Tuning a minibinder against a DUF6329 protein

The starting design is an 80-residue minibinder that lays its first strand along a strand of its target, a DUF6329 domain-containing protein from Bacillota, and rests hydrophobic side chains against the neighboring helices. All structures and binding effects here are model predictions, and experiments might show something different.

Target sequence: MGSISLEDFAQAEITAVKFSSPYLDGLLPLDTITVEDANTLALCLQEMEQEDGELMKFCAVLEVEQPGAFTEAVSIAMDRDDYELVPEDMDEYGKQVLRRTGADDEVIDTIDGYMDFSRLGEDSMAEDGVRRTEFGLARRLSKPFPPAPEIGQAMM

Starting binder: NSSKVINYILAPIKLKGKPFRAIFLGGEIISFEPIPEDKEEKEIEEFISNLPSKEELKELIKKAPENQKEFLELLKKLKQ

Co-folded model of the target and the binder:
Amino acid sequence: MGSISLEDFAQAEITAVKFSSPYLDGLLPLDTITVEDANTLALCLQEMEQEDGELMKFCAVLEVEQPGAFTEAVSIAMDRDDYELVPEDMDEYGKQVLRRTGADDEVIDTIDGYMDFSRLGEDSMAEDGVRRTEFGLARRLSKPFPPAPEIGQAMM
Amino acid sequence: NSSKVINYILAPIKLKGKPFRAIFLGGEIISFEPIPEDKEEKEIEEFISNLPSKEELKELIKKAPENQKEFLELLKKLKQ
Repeated sequence: MGSISLEDFAQAEITAVKFSSPYLDGLLPLDTITVEDANTLALCLQEMEQEDGELMKFCAVLEVEQPGAFTEAVSIAMDRDDYELVPEDMDEYGKQVLRRTGADDEVIDTIDGYMDFSRLGEDSMAEDGVRRTEFGLARRLSKPFPPAPEIGQAMM
Repeated sequence: NSSKVINYILAPIKLKGKPFRAIFLGGEIISFEPIPEDKEEKEIEEFISNLPSKEELKELIKKAPENQKEFLELLKKLKQ
């Protein structure tokens, strides 16, 4: 019988995974997967369950980033606070954009009805790099996502 | 409450040509079982793919510290 070391276990590779959550199916590259990365991802997934919307945010970001390796997907999970879901309601997004400048809820309530928050939200989408995905609208805080490819324009 | 969603990862792991079924939850391996090699390919595939029931998962979580100790002892035996 051959011997197996703890180093062999730490360096073992995984070529197939099944997630208990079906939303993750097809979103992660299943190239060379280490035990360490699988374990780290499972920790991140548990942390995401503690806050509403975190798993959907992760799925949306994976759709946009399309990481080329499993370890890159794990890095995204670890750095998930660099991303946020954007509300589909552009009136609500416009209010969020204004809050970024320091406006509190009292200010927003005071000018509600005088400002077109929906227009502000829509105008802010391109500058903020907001991307539409199957799981919602997502943006990256540190560096806005680049614009989506214009393939549809070329085909019309 | 029973509405809590538990996210875990089930994966086959090959260690020096010997296959094992592992379940990762919350930064721990909570299950690590040899995959029977004397079974047909379909039976092995089903074993690898079969998610535990909620009751089975609760039992695995309760046994996780003991399972990890038994796993380490298994590794020591396999090293001999």

Binder Tyr8 and Leu10 form backbone hydrogen bonds with target Ser20 and Lys18. Between them, Ile9 nestles among the target's Val17, Phe19, Leu41, Ala42 and Leu45, while binder Phe24 lies against target Val35, Ala38 and Asn39. At one end of the interface, binder Asn7 hydrogen-bonds to target Glu49. At the other, binder Leu15, Ile29, Phe32, Phe71 and Leu75 gather around target Phe9. Each candidate is built on the best design so far, called the baseline.

The N7S and G26L variant shows much poorer predicted binding. Binder Ser7 gives up asparagine's hydrogen bond to target Glu49 and gains a backbone bond to target Gln46, which the new Leu26 also touches. Binder Gly27 loses its bond to target Asn39, and binder Ile13 and Phe24 leave target Val35. Replacing a flexible glycine may distort the loop, though either swap could be responsible.

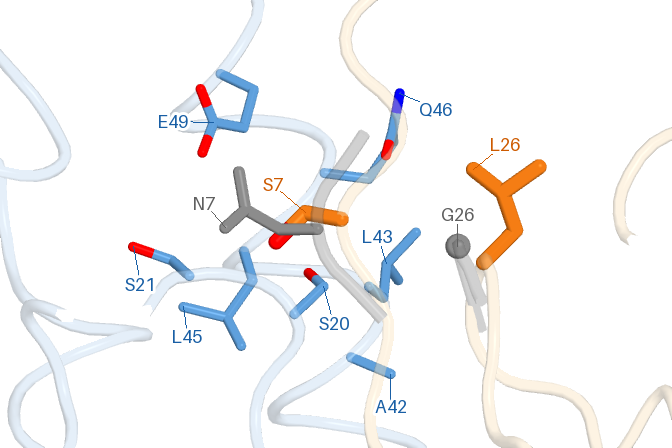
N7S and G26L near target Leu45, Gln46 and Glu49, with old side chains in gray, new ones in orange and target residues in blue. These views use one predicted model apiece and draw its polar contacts as dashes; only those that persist from model to model count as bonds in the text.

Predicted binding by the I6R and L10V variant surpasses that of the baseline. Binder Arg6 keeps the backbone bond to target Ser20 and adds a salt bridge to target Glu49. Binder Val10 preserves the pairing with target Lys18, and neighboring Ala11 now touches target Val17. Complementary charge is a plausible reason for the gain, but the swaps are not tested apart. Both carry forward.

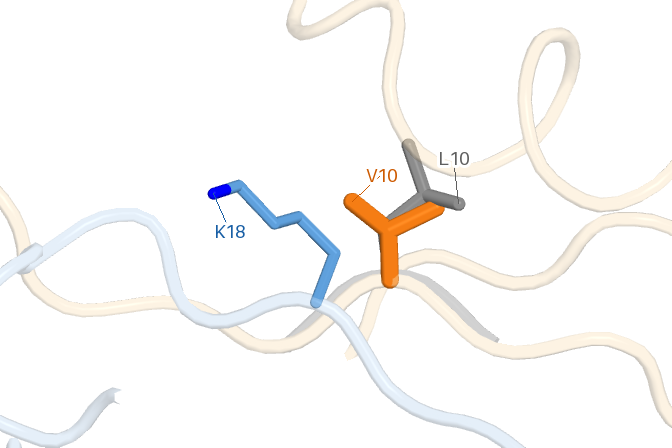
L10V beside target Lys18.

Owing to R6K and F24Y, the modelled complex weakens sharply. No reliable bound arrangement emerges, so only the old contacts offer clues. Lysine keeps the charge but may not reproduce arginine's geometry at target Glu49, while tyrosine brings a hydroxyl to a largely nonpolar patch around target Ile14, Val35 and Ala38. Neither swap is kept.

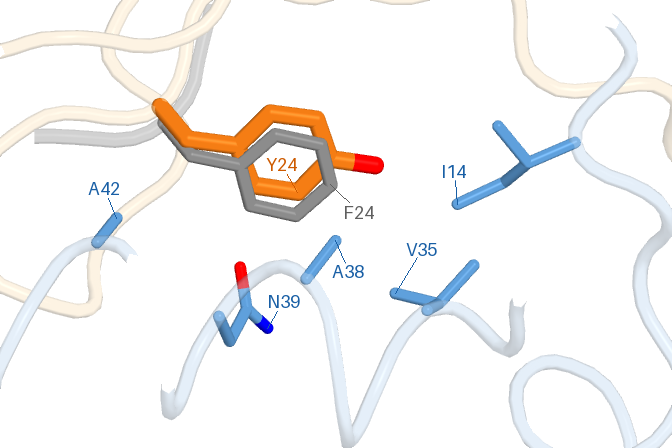
F24Y among target Ile14, Val35, Ala38 and Asn39.

Introduced into the binder, K4E and E28L give a lower predicted affinity, so the baseline stands. Binder Leu28 retains the backbone bond to target Asn39, but Glu4 loses the bond that lysine donated to the backbone of target Glu49. A negative charge may be unwelcome near that acidic residue, although a cost from the leucine cannot be excluded.

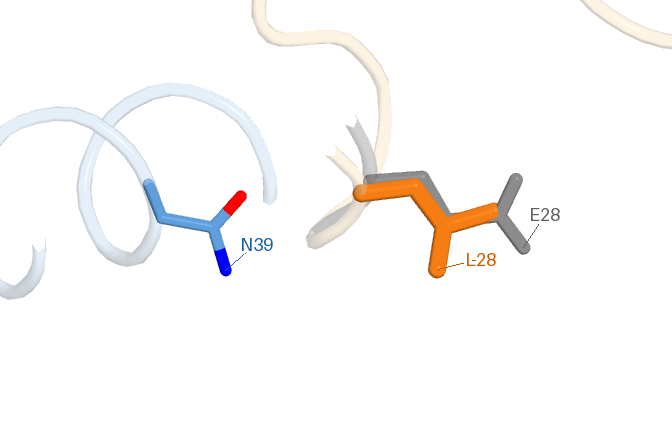
E28L beside target Asn39.

The L74F and L75T variant shows essentially unchanged binding in the model. In this baseline, neither position on the binder's second helix holds a lasting contact with the target, and the replacements make none either. That probably explains the indifference, and the swaps are left behind.

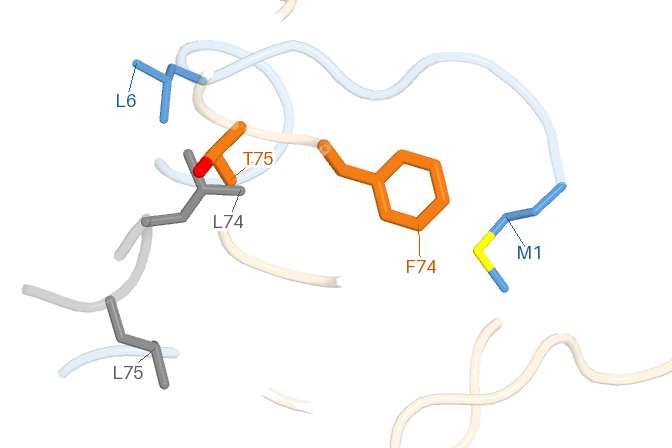
L74F and L75T with target Met1 and Leu6, the old binder overlaid on the new pose.

Computed binding by the V10E and L74F variant trails far behind the baseline, and the candidate is dropped. It cannot be placed on the target with confidence. Since L74F was tolerated in the previous pair, suspicion falls on binder position 10, whose backbone pairs with target Lys18. Glutamate might look like a good partner for lysine, but it favors strands less than valine does and may unsettle that pairing.

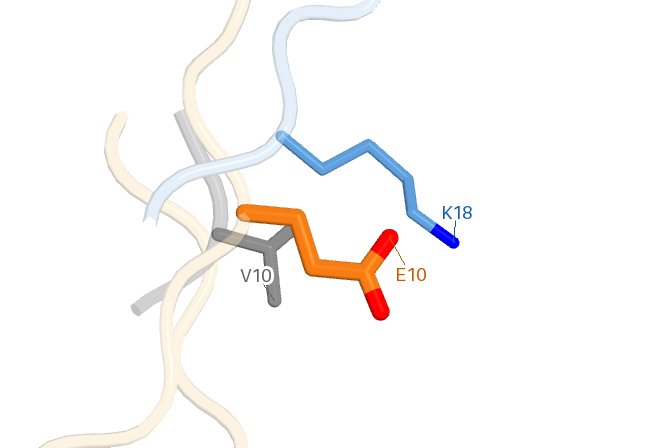
V10E beside target Lys18.

With K4I and I48V, the complex is predicted to hold about as well as before. Binder Ile4 loses the bond to the backbone of target Glu49, and the shorter Val48, on the binder's first helix, leaves target Ala16 and only grazes Lys18. Binder Phe32 and Phe71 meanwhile reach target Met1. The lost contacts seem dispensable or compensated, and the baseline stays.

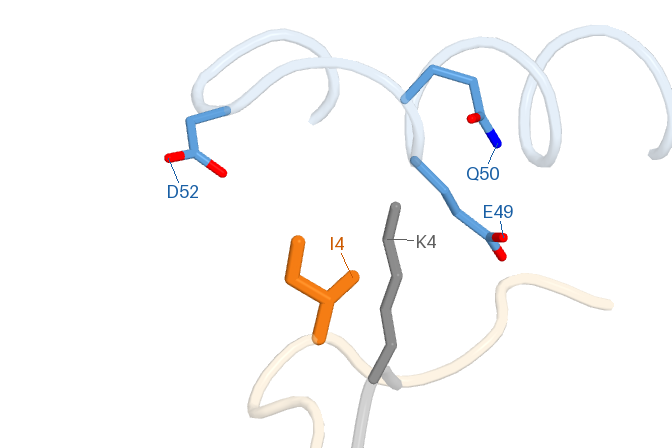
K4I near target Glu49, Gln50 and Asp52.

Placed in the binder's second helix, K69P and E70Y improve the predicted affinity. Neither does much directly: Pro69 just brushes target Met1 and Gly2, and Tyr70 finds no stable partner on the target. Nearby, however, binder Gln68 now rests against target Ser3 and bonds to the backbone of target Ile4, a residue that binder Leu75 also reaches. Binder Leu51 lets go of target Ser20. The pair may seat the helix better against the target's N-terminal segment, and both swaps join the baseline.

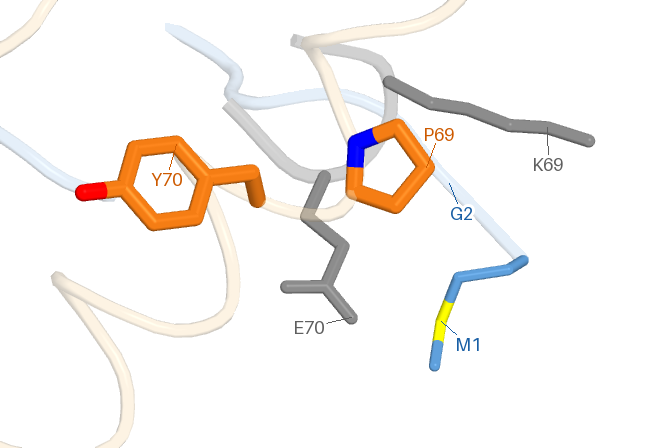
K69P and E70Y with target Met1 and Gly2, the old binder overlaid on the new pose.

The I9G and K14D variant shows far poorer predicted binding and is discarded. No dependable pose is found. Glycine removes the side chain that filled the hollow around target Phe19, Leu41 and Leu45, while aspartate, a poor strand former, lands where binder Lys14 paired with the backbone of target Glu13. Either change could undermine the binder's first strand.

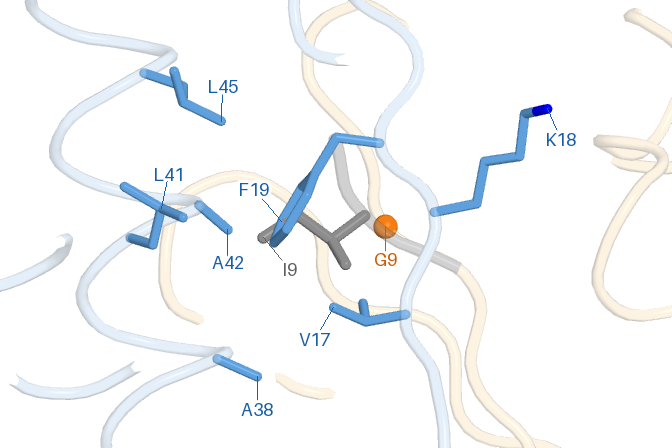
I9G among target Val17, Phe19, Leu41, Ala42 and Leu45.

Predicted binding by the L15F variant falls short of the baseline. Binder Leu15 touches target Ala12, whereas phenylalanine leans on target Phe9 instead. This lone swap suggests that the larger, rigid ring fits the end of the strand less well, even with an aromatic neighbor on offer. Leucine stays.

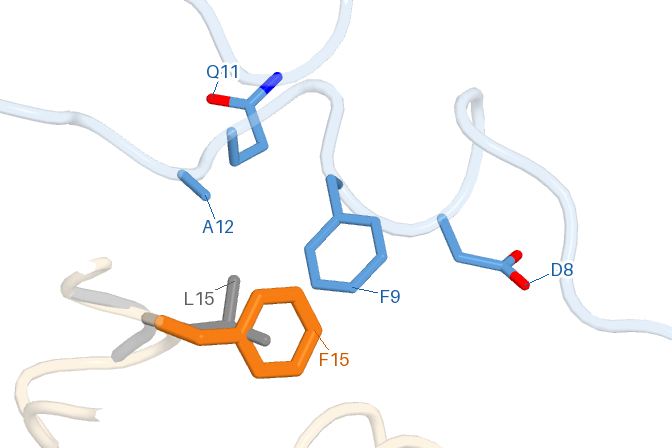
L15F near target Asp8, Phe9, Gln11 and Ala12.

After R6Q and L25Y, the modelled complex remains about as strong as before. Binder Gln6 keeps the backbone bond to target Ser20 but loses the salt bridge to Glu49, and binder Ile48 leaves target Ala16. Where binder Leu25 only skimmed the surface, tyrosine lies against target Gln46 and hydrogen-bonds to Glu49. One way of engaging that glutamate may substitute for another. The baseline is retained.

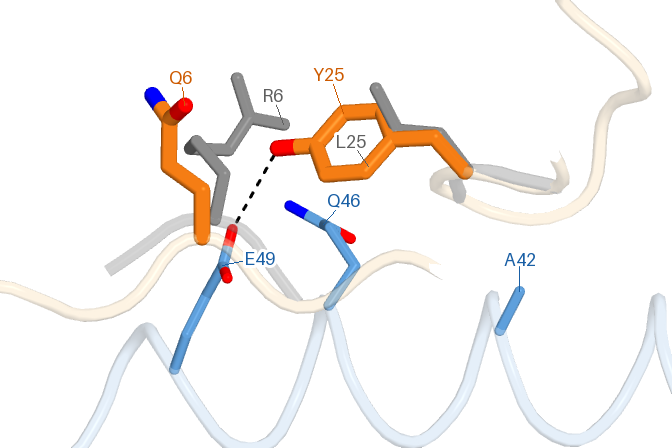
R6Q and L25Y near target Ala42, Gln46 and Glu49.

Introduced into the binder's first strand, P12A raises the predicted affinity. Proline touched target Ala16, but it has no backbone NH to donate. Alanine keeps that contact and forms backbone hydrogen bonds with target Thr15 and Ala16, so fuller strand pairing is the likely benefit. The surroundings adjust too: binder Arg6 gains a bond to target Gln46 and binder Lys14 meets target Thr15, while binder Ile9 and Ala11 leave target Val17 and binder Ile13 leaves target Ile14. This candidate becomes the baseline.

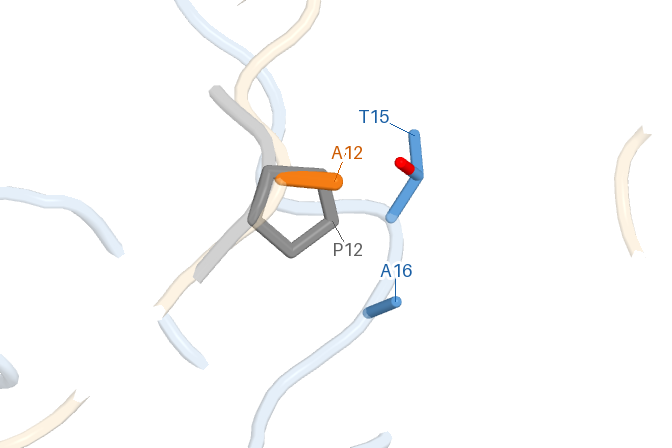
P12A beside target Thr15 and Ala16.

The K4R and I44V variant shows about the same computed binding and is not adopted. Binder Arg4 bonds to the backbone of target Glu49 just as lysine did, and binder position 44 has no persistent contact with the target in either form. Both swaps are chemically conservative.

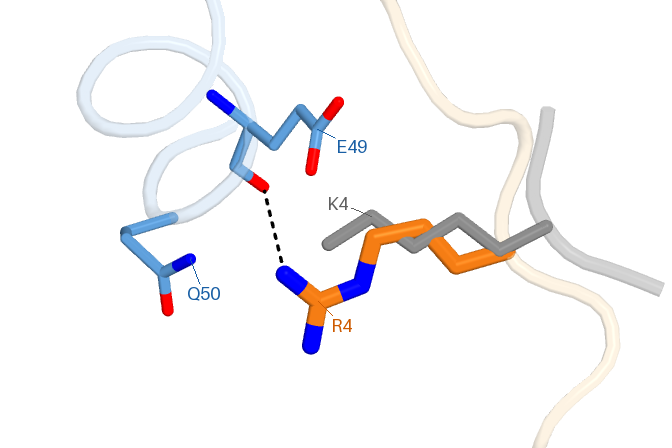
K4R near target Glu49 and Gln50.

Binding by the Y8L and L15I variant is expected to trail the baseline, so neither swap is kept. The local contacts do not explain it: binder Leu8 preserves the interactions with target Ser20, and Ile15 keeps target Ala12 while adding Phe9. Binder Arg6, however, loses its salt bridge to target Glu49 and its bond to Gln46, so the cost may be indirect.

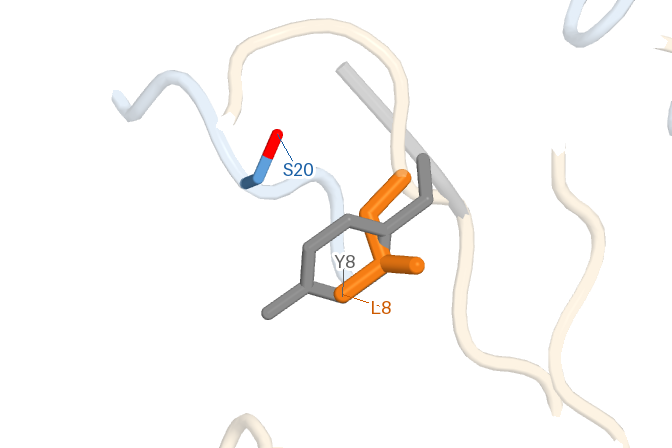
Y8L beside target Ser20.

Owing to A12F and F71M, the predicted complex weakens greatly. Binder Phe12 still pairs with target Thr15 and Ala16, and Met71 still touches target Ile4. The losses lie elsewhere, with binder Ile48 leaving target Ala16, Ile13 leaving target Val35, and Arg6 fitting less closely against target Glu49. A bulky ring at position 12 may crowd the interface, but its effect cannot be separated from losing the ring at 71. The baseline holds.

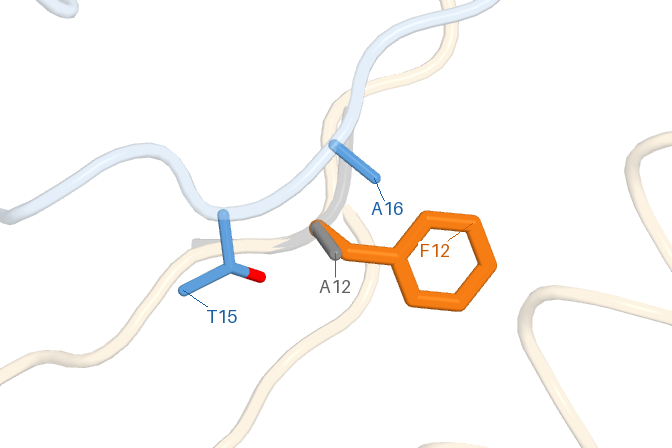
A12F beside target Thr15 and Ala16.

Introduced on its own, K4R leaves the predicted affinity roughly conserved. The bond to the backbone of target Glu49 persists, while close contacts of binder Arg6 with target Glu49 and binder Lys14 with target Thr15 fade at no clear cost. Either positive residue appears to serve, and lysine remains.

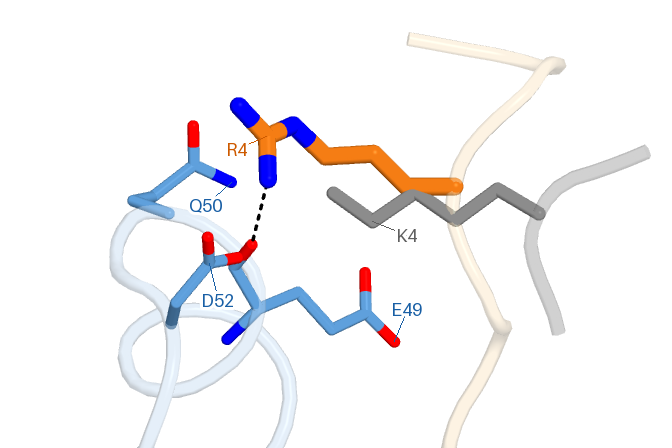
K4R near target Glu49, Gln50 and Asp52.

The Q68T and L75H variant shows poorer predicted binding and is set aside. Binder Gln68 held target Ser3 and Ile4, and binder Leu75 covered target Ile4, Asp8 and Phe9, but neither replacement keeps a hold. Binder Ile29 and Phe71 also lose target Ile4, and a salt bridge gained between binder Lys16 and target Asp8 apparently fails to compensate. Threonine may be too short here, or histidine too polar.

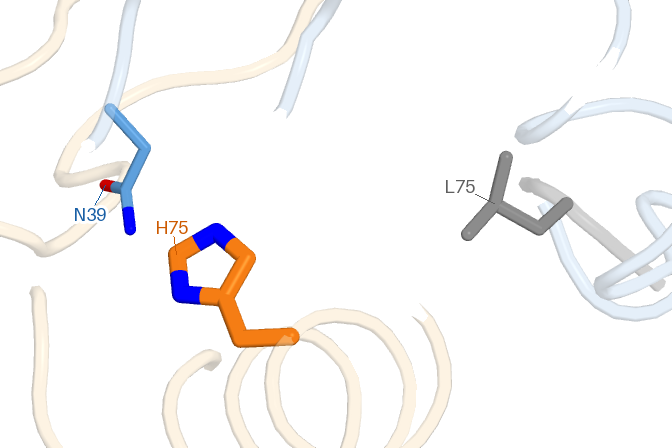
L75H with target Asn39, the old binder overlaid on the new pose.

The best design overall carries I6R, L10V, P12A, K69P and E70Y. It is predicted to bind far better than the starting design, with a confidently modelled interface.

Final binder: NSSKVRNYIVAAIKLKGKPFRAIFLGGEIISFEPIPEDKEEKEIEEFISNLPSKEELKELIKKAPENQPYFLELLKKLKQ

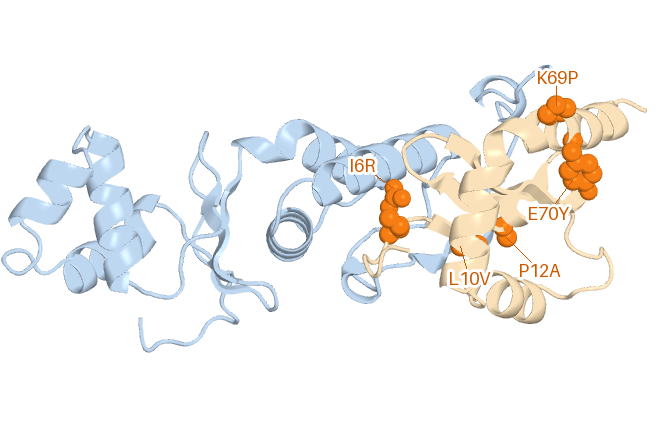
The whole final complex, with the target in pale blue, the binder in pale orange and side chains that differ from the start as orange spheres.

For this target, the predictions favor a binder strand that pairs along the stretch from target Glu13 to Ser20, through the backbones of binder positions 8, 10, 12 and 14. The clearest lesson is at position 12, where a small residue with a free backbone NH does better than proline. Strand-friendly valine suits position 10. Beside the strand, the favored designs keep hydrophobic side chains: binder Ile9 by target Phe19 and Leu45, Ile13 and Phe24 on target Val35, Leu15 on target Ala12, and Ile29 and Phe32 on target Phe9.

At the edges, the predictions favor a positive or hydrogen-bonding partner for target Glu49, as binder Arg6 and Asn7 provide, and a second helix seated on target Ile4 through polar Gln68 and nonpolar Phe71, Leu72 and Leu75. They disfavor phenylalanine at binder position 15. With less certainty, because these swaps came in pairs, they also argue against acidic residues at 4, 10 and 14, extra bulk at 12, 24 and 26, removing the side chain at 9, and giving up the second helix's contacts once it is seated.